Q: The target is a DUF1540 domain-containing protein from Clostridia.

Target sequence: MGNLNCNAASCMHNCDNQCCLNSICVEGSLACQCDETCCSDYEHQKHGSTNMCHIPKDSLTISCQATNCIYNTNKKCDADHVDISGIKAVTENDTVCTTFQARG

Starting nanobody sequence: EVQLLESGGGEVQPGGSLRLSCAASGFISRRDYLSWYRQAPGKQREWVSTIGYSGGTAYAESVKGRFTISRDNAKNTLYLQMSSLRAEDTAVYYCAKLKIFGGDFSVERVDYWGQGTLVTVKP

Backbone model:
């Protein structure tokens, strides 16, 4: 469980830079840099749709395929705080886990 | 549209070495993986190795320690250095491009395939 900030406002799960999902997955099994990661749970918000029933979470389960990240333990993120960037995202490939740090 | 052109296949003795190349044309993003697959006669196509834009690698267990994948991003070229070759390495080798989304290297994840280059390991 960790705190999540996500600026992908175009994601249907985004509420006030928080996520309404109970868990997300960060992809990028071969990542050596943060821009080689993404949030696979991103879904682009359609016009005329709202997610008003969703409750934003300040803490959620973050699984992660990027095993080269110093915070990755058995494909689970143990960072206290995770930032997902995606201001101009229209697909999940436009998102980035900016907390990623390669082992050194 | 991406095109992938393999070269470097041929015949080699057991214990020998070969270097395969794959010239890619078209757009390859930082979010794309380049891979080698192979298909032996009568078998299904199987994953061999994958490399990310910044050089992260993964190998199938059957080739670890014997094969080395690399890429030259400036030339948009993928390589496979094969050494300690065995008869079971005989196959058509395919260059492939896939996106990082999806979390595995199954053939269903491949966006583009090359035509293949034959590697034959003869006794």
């Amino acid at each position: 469980m960790g705190n999540l900030n996500c600026n992908a406002a175009s994601c249907m799960h985004n509420c006030d830079n928080q996520c309404c999902l109970n868990s997300i997955c960060v992809e990028g099994s071969l990542a050596c840099q943060c821009d080689e990661t993404c949030c696979s749970d991103y879904e682009h918000q359609k016009h005329g749709s709202t997610n008003m029933c969703h409750i934003p979470k300040d803490s959620l389960t973050i699984s992660c395929q990027a095993t080269n990240c110093i915070y990755n333990t058995n494909k689970k993120c143990d960072a206290d705080h995770v930032d997902i960037s995606g201001i101009k995202a229209v697909t999940e490939n436009d998102t980035v886990c900016t907390t990623f740090q390669a082992r050194g | 549209e991406v095109q992938l052109l393999e070269s470097g296949g041929g015949e080699v003795q057991p214990g020998g070495s070969l270097r395969l190349s794959c010239a890619a044309s078209g757009f390859i993003s930082r979010r794309d993986y380049l891979s080698w697959y192979r298909q032996a006669p009568g078998k299904q196509r199987e994953w061999v190795s994958t490399i990310g834009y910044s050089g992260g690698t993964a190998y199938a267990e059957s080739v670890k320690g014997r094969f080395t994948i690399s890429r030259d991003n400036a030339k948009n070229t993928l390589y496979l250095q094969m050494s300690s070759l065995r008869a079971e390495d005989t196959a058509v080798y395919y260059c492939a491009k896939l996106k990082i989304f999806g979390g595995d290297f199954s053939v269903e994840r491949v966006d583009y395939w090359g035509q293949g280059t034959l590697v034959t390991v003869k006794p």

A: All structures and binding outcomes here are predictions from modelled complexes, not measurements.

Q: Numbering sequentially along each chain, would you expect R31K in the binder's CDR1 to destabilise the complex?

A: No, the complex is likely stabilised, and this becomes the baseline. Arginine hydrogen-bonds to the target backbone at D35, T37, N93 and T95. Lysine drops the D35 bond but keeps the others, resting against D35 and N93. Binder R30 also gains a salt bridge to target D35, and binder I100 meets target G28, so the benefit may come partly from how other residues settle.

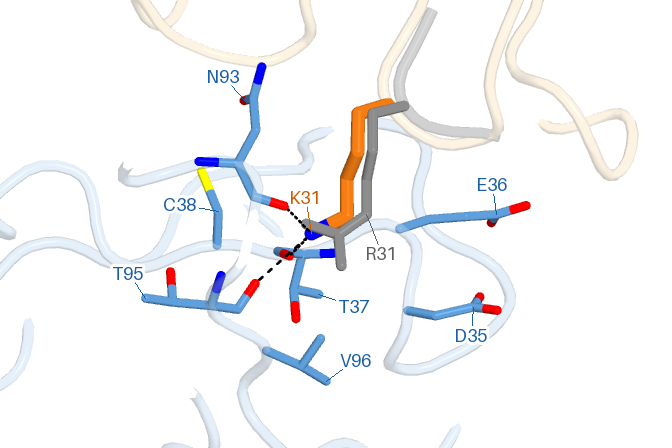
R31K, with the old side chain gray, the new one orange, and target residues including D35, T37, N93 and T95 blue. Throughout, dashed lines are the polar contacts of just the one model drawn; the text counts only contacts that most of the models share.

Q: Is K31H predicted to strengthen or weaken binding?

A: It is predicted to weaken it, so lysine stays. Histidine bonds to the target backbone at D35, T37 and N93 but misses T95. A short, mostly neutral ring probably suits these backbone oxygens less well than a flexible, positively charged chain.

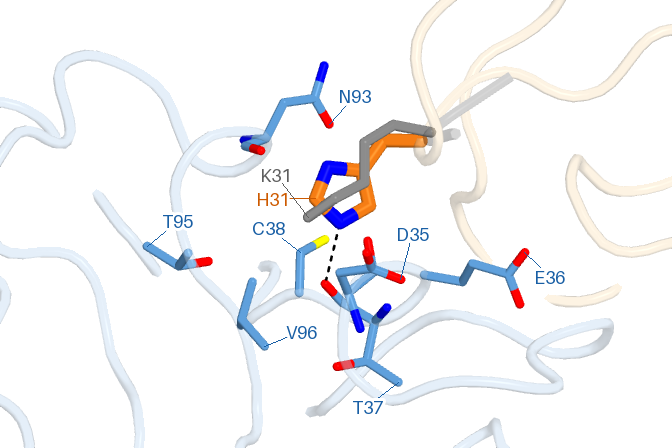
K31H among target D35, E36, T37, N93 and T95.

Q: How would you describe the impact of T57L with G102Y?

A: Negligible, most likely, and neither is kept. In CDR2, threonine and leucine both only graze target L30. In CDR3, glycine brushes target E27, while tyrosine finds no lasting partner. Contacts shift around binder R30, K31 and I100, but the added bulk itself seems to go unused.

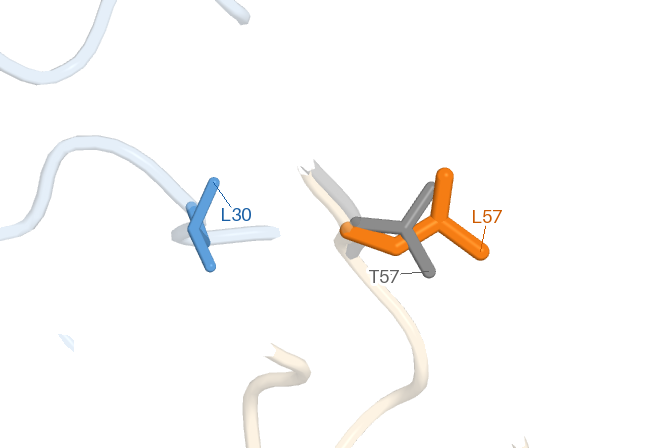
T57L beside target L30.

Q: Would Y53H help or hurt the interaction?

A: Neither, really, in the prediction, so the baseline stands. Either ring at this CDR2 position only skims target E36, which suggests that little depends on the side chain.

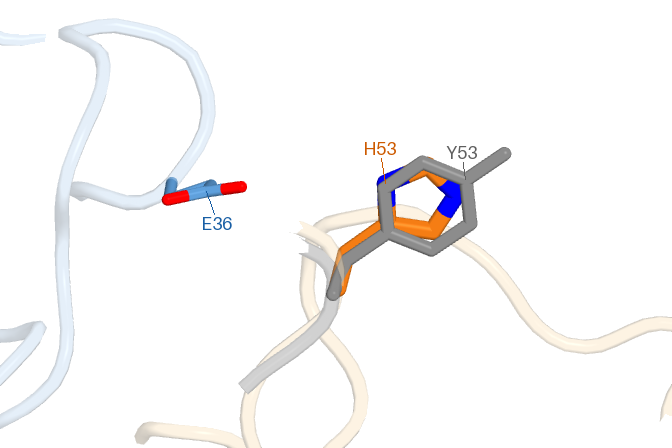
Y53H beside target E36.

Q: Would you expect R30L with Y33Q to destabilise the complex?

A: Yes, it is likely destabilised, and both CDR1 changes are dropped. Leucine cannot make arginine's salt bridge to target D35. Glutamine still lies against target L30 but loses tyrosine's hydrogen bonds to the backbone of S29 and L30. Either loss could matter, and this round cannot separate them.

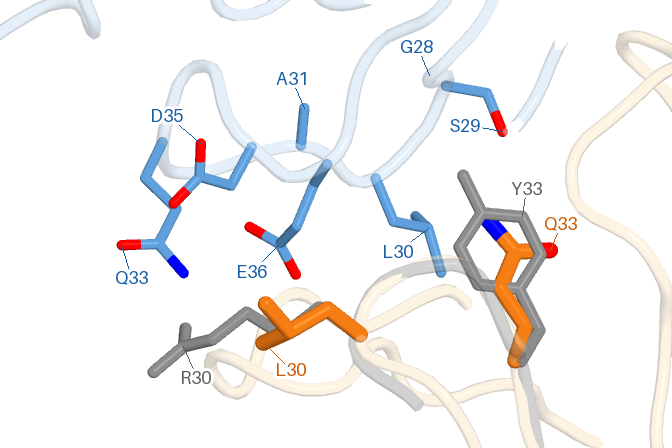
R30L and Y33Q with target S29, L30, Q33, D35 and E36.

Q: Is T57I predicted to strengthen or weaken binding?

A: Neither; predicted binding stays about the same, and threonine remains. Isoleucine, like threonine and leucine, hardly reaches target L30. The position appears too peripheral for extra hydrophobic surface to pay off.

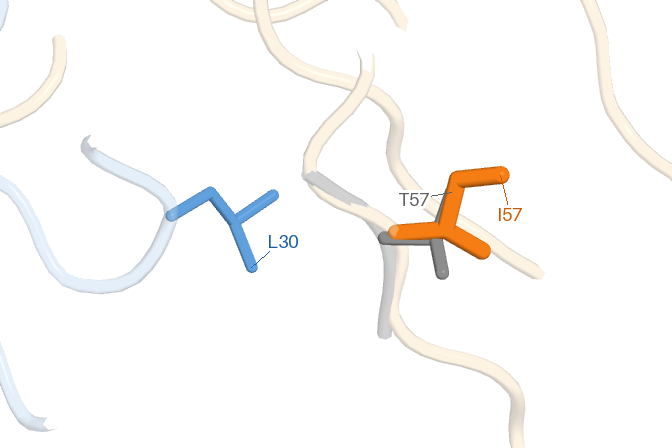
T57I next to target L30.

Q: What is the impact of Y33S together with G56F?

A: Strongly negative, most likely, so the baseline holds. The model cannot place this binder reliably, leaving no new contacts to interpret. Serine removes the tyrosine that engages target S29 and L30, while phenylalanine adds bulk to a CDR2 glycine lying near target L30 and C32. Both are plausible causes.

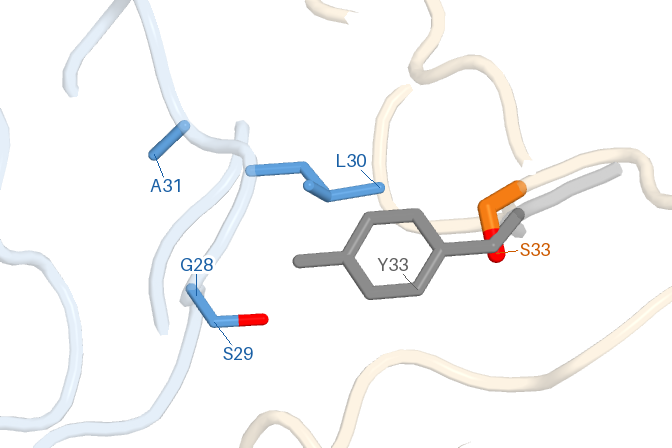
Y33S with target G28, S29, L30 and A31.

Q: Would G56Y with G103Q help or hurt?

A: Hurt, by the prediction, and neither is carried forward. Binder Y56 lies against target L30, C32 and N68, where glycine makes little contact. In CDR3, Q103 meets target Q65, replacing glycine's backbone bond to target E27, and elsewhere binder K31 loses its packing against target D35. More contact need not mean a better fit: the tyrosine may nudge the loops out of place.

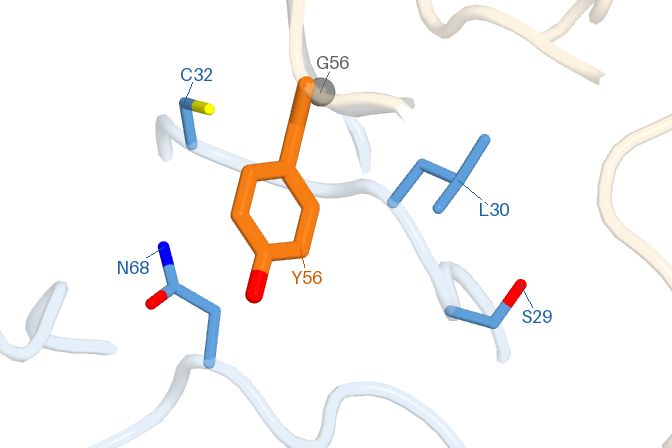
G56Y with target L30, C32 and N68.

Q: Would you expect K31R with F101P to destabilise the complex?

A: Yes, it is likely destabilised, so both are set aside. Arginine already ranks below lysine at binder position 31. In CDR3, proline gives up phenylalanine's contact with target E92 for backbone bonds to target G28 and S29, while binder Y33 loses its bonds to target S29 and L30. The new loop arrangement may come at that tyrosine's expense.

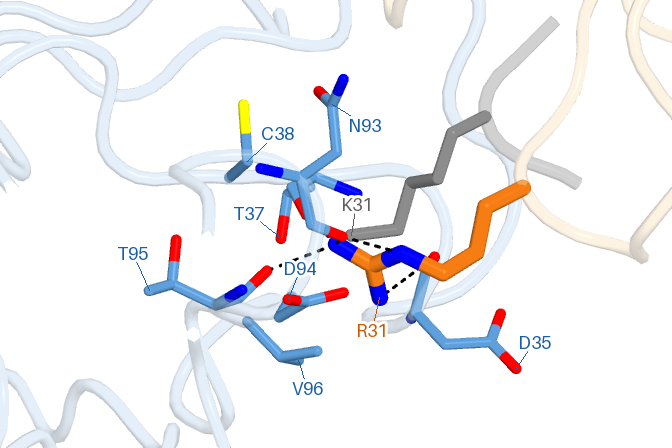
K31R among target D35, T37, N93 and T95.

Q: Is Y53W predicted to strengthen or weaken binding?

A: Neither; predicted binding is about level, and tyrosine stays. Tryptophan makes the same glancing contact with target E36. With a smaller and a larger ring both tolerated, this side chain probably occupies no snug pocket.

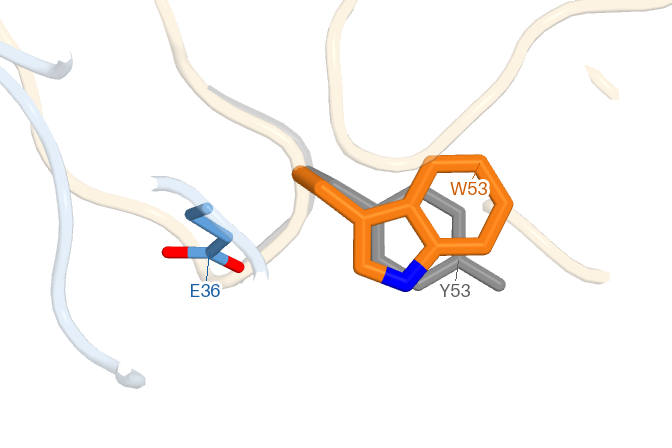
Y53W next to target E36.

Q: How would you describe the impact of G52W with Y53N?

A: Very negative, most likely, and the pair is discarded. The original CDR2 residues lightly touch target L30 and E36, respectively, and the variant has no dependable modelled placement. Since position 53 accepts other rings, crowding from tryptophan at 52 is a reasonable suspicion, though asparagine is not tested alone.

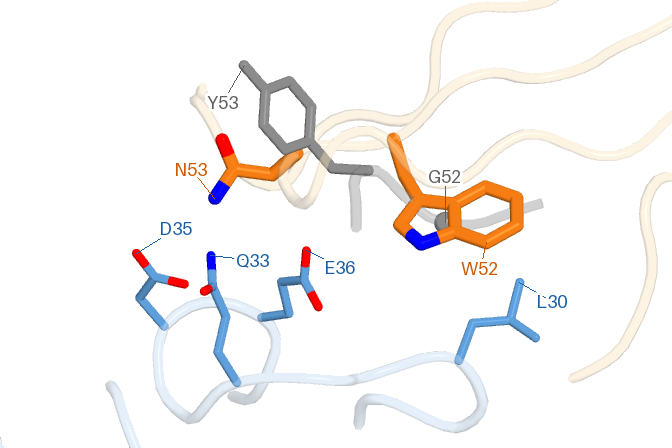
G52W and Y53N with target L30, Q33, D35 and E36.

Q: Would S54E with G103S help or hurt?

A: Help, according to the prediction, and both join K31 in the baseline. In CDR2, glutamate keeps the backbone bond to target E36, loses serine's other hydrogen bond to it, and lies along target Q33 and E36. An acid beside an acid is not an obvious match, so its longer chain may matter more than its charge. Binder S103 loses glycine's bond to target E27 and just brushes target Q65 and K75. Neither change can take the credit alone.

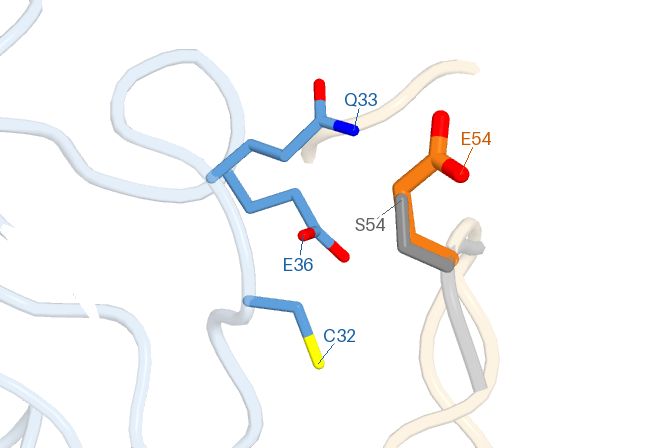
S54E with target C32, Q33 and E36.

Q: Would you expect I100P with R109S, both in CDR3, to destabilise the complex?

A: Yes, it is likely destabilised, and the baseline is unchanged. Isoleucine nestles against target E27, G28, T37 and C38, whereas proline meets only N93. Binder G102 also loses a backbone bond to target E27. Neither residue at 109 holds a target contact, so lost packing and a stiffened backbone at 100 are the likelier explanation.

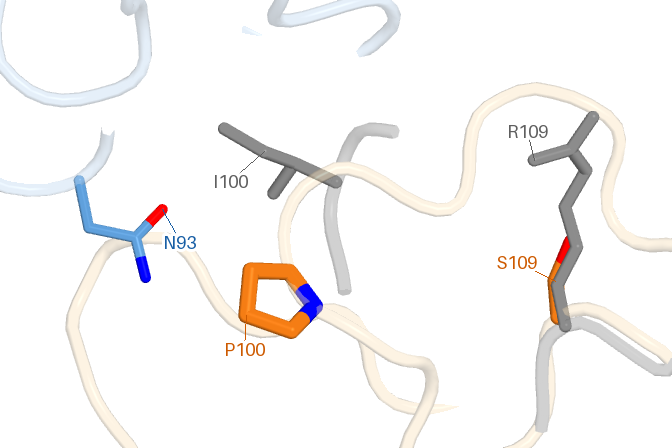
I100P and R109S with target N93, the old binder overlaid on the new pose.

Q: Is G56E with I100V predicted to strengthen or weaken binding?

A: It is predicted to weaken it greatly, so neither stays. No trustworthy bound arrangement emerges. Judging only from the baseline, glutamate may crowd target L30 and C32, while valine shortens a side chain that reaches across target E27, G28, T37 and C38.

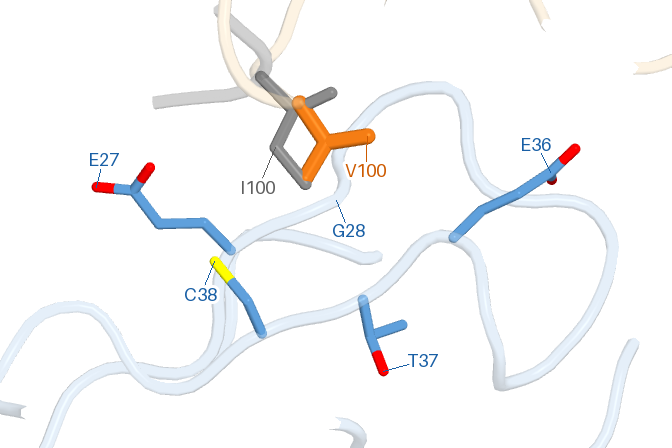
I100V with target E27, G28, T37 and C38.

Q: What impact does Y53H with G56Y have?

A: A large negative one, most likely, and both are rejected. Histidine loses the backbone bond that binder Y53 makes to target E36 in this baseline, and Y56 again presses on target L30 and C32. Y53H is neutral on the earlier baseline, whereas every variant replacing G56 fares worse. That points to a need for glycine's small size or backbone freedom, although G56 is never changed alone.

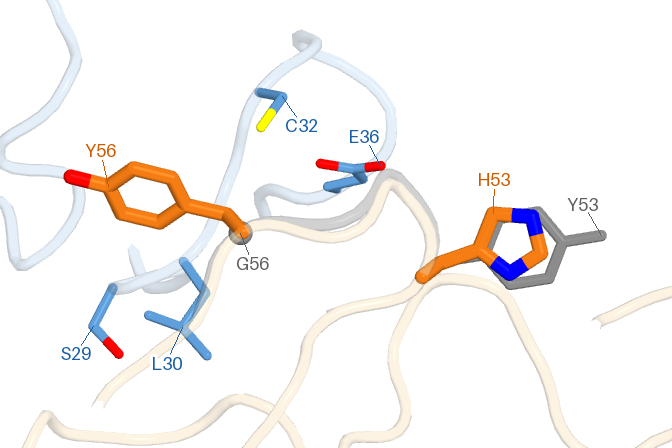
Y53H and G56Y with target S29, L30, C32 and E36.

Q: Would I100V with S103G help or hurt?

A: Hurt, the model predicts, so I100 and S103 remain. Valine keeps the contact with target E27 but loses G28, T37 and C38. Glycine at 103, like serine, only skirts the target, and its earlier bond to E27 does not return. Valine seems too short for this surface, though the reversion may contribute.

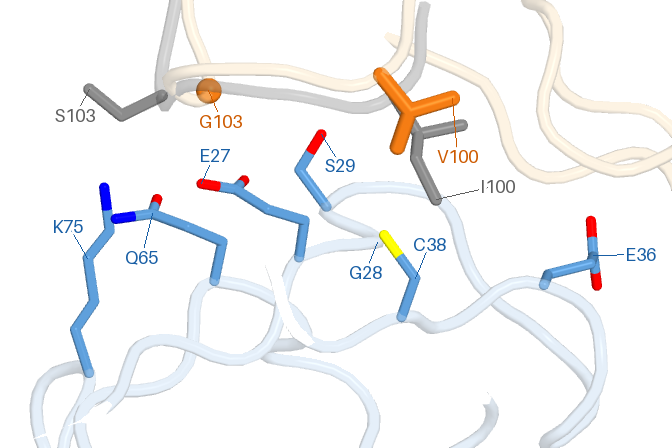
I100V and S103G with target E27, G28, C38 and Q65.

Q: Would you expect Y33F with F101P to destabilise the complex?

A: Yes, it is likely destabilised severely, and neither is adopted. Binder F33 still meets target L30 but lacks the hydroxyl for bonding to the S29 and L30 backbone. Binder P101 again bonds to target G28 and S29, abandoning phenylalanine's contacts with E27, C38 and E92. New contacts elsewhere apparently cannot offset these combined losses.

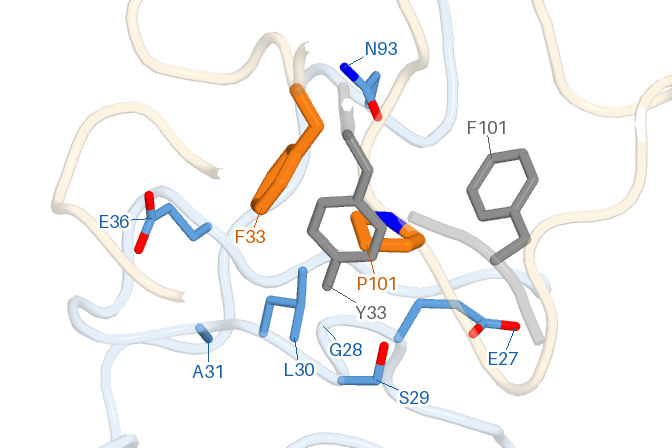
Y33F and F101P with target E27, G28, S29, L30 and E36.

Q: Is F101R with G102Y predicted to strengthen or weaken binding?

A: It is predicted to strengthen it, and both enter the baseline. Arginine gives up phenylalanine's contacts with target E27 and C38 but stays against E92 and adds a salt bridge to it. Binder Y102 loses glycine's backbone bond to target E27 and has no stable partner. Binder S103 gains a hydrogen bond to target Q65, while binder I100 lets go of target E27 and G28. The charge pair is the most plausible benefit, though F101R is not isolated.

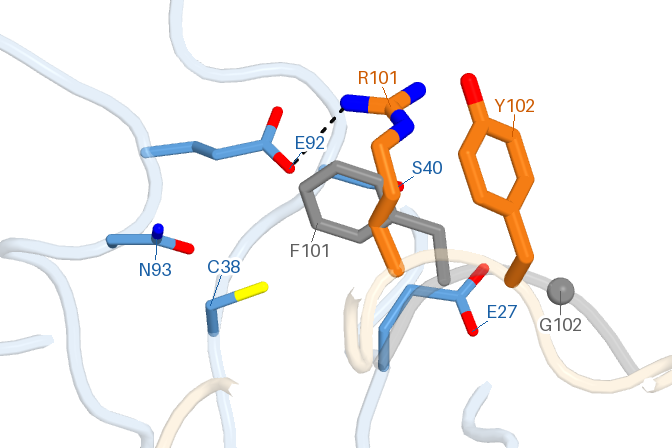
F101R and G102Y with target E27, C38, S40, E92 and N93.

Q: Which design ranks best overall?

A: The one carrying R31K, S54E, F101R, G102Y and G103S. Its predicted binding is far better than the start's, and its interface is modelled with confidence.

Its sequence: EVQLLESGGGEVQPGGSLRLSCAASGFISRKDYLSWYRQAPGKQREWVSTIGYEGGTAYAESVKGRFTISRDNAKNTLYLQMSSLRAEDTAVYYCAKLKIRYSDFSVERVDYWGQGTLVTVKP

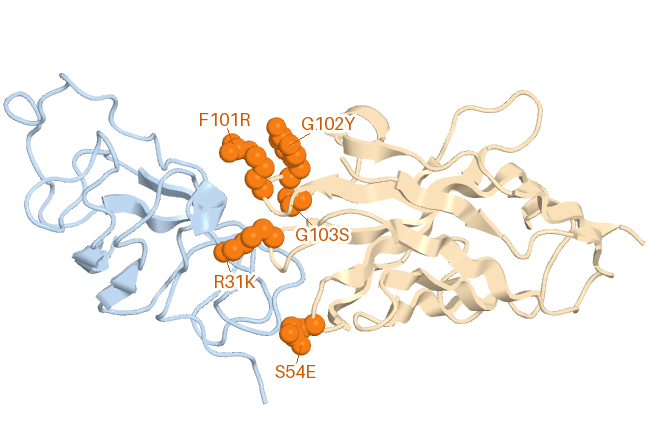
The whole final complex, with the target pale blue, the binder pale orange and side chains that differ from the start as orange spheres.

Q: What does this target want from a binder?

A: The predictions favor positive side chains facing its acidic, largely loop-built surface. Binder R30 pairs with target D35, and binder R101 with the helical target residue E92. At binder position 31, lysine is preferred to arginine or histidine for bonding to the target backbone at D35, T37 and T95.

They also favor tyrosine at binder position 33, which bonds to target S29 and L30 and joins binder T50 and F105 around that leucine. Isoleucine at binder position 100 covers target T37 and C38. Binder E54 and S103 are favored as a pair, the former lying along target Q33 and E36 and the latter bonding to Q65.

Extra bulk at binder positions 53 and 57 offers no predicted gain. The changes to avoid are replacing G56, putting a large residue at G52, removing Y33's hydroxyl or ring, shortening I100, and placing proline at 100 or 101. Those warnings all come from paired changes, so they are firmest where the pattern repeats, as at Y33, G56 and I100.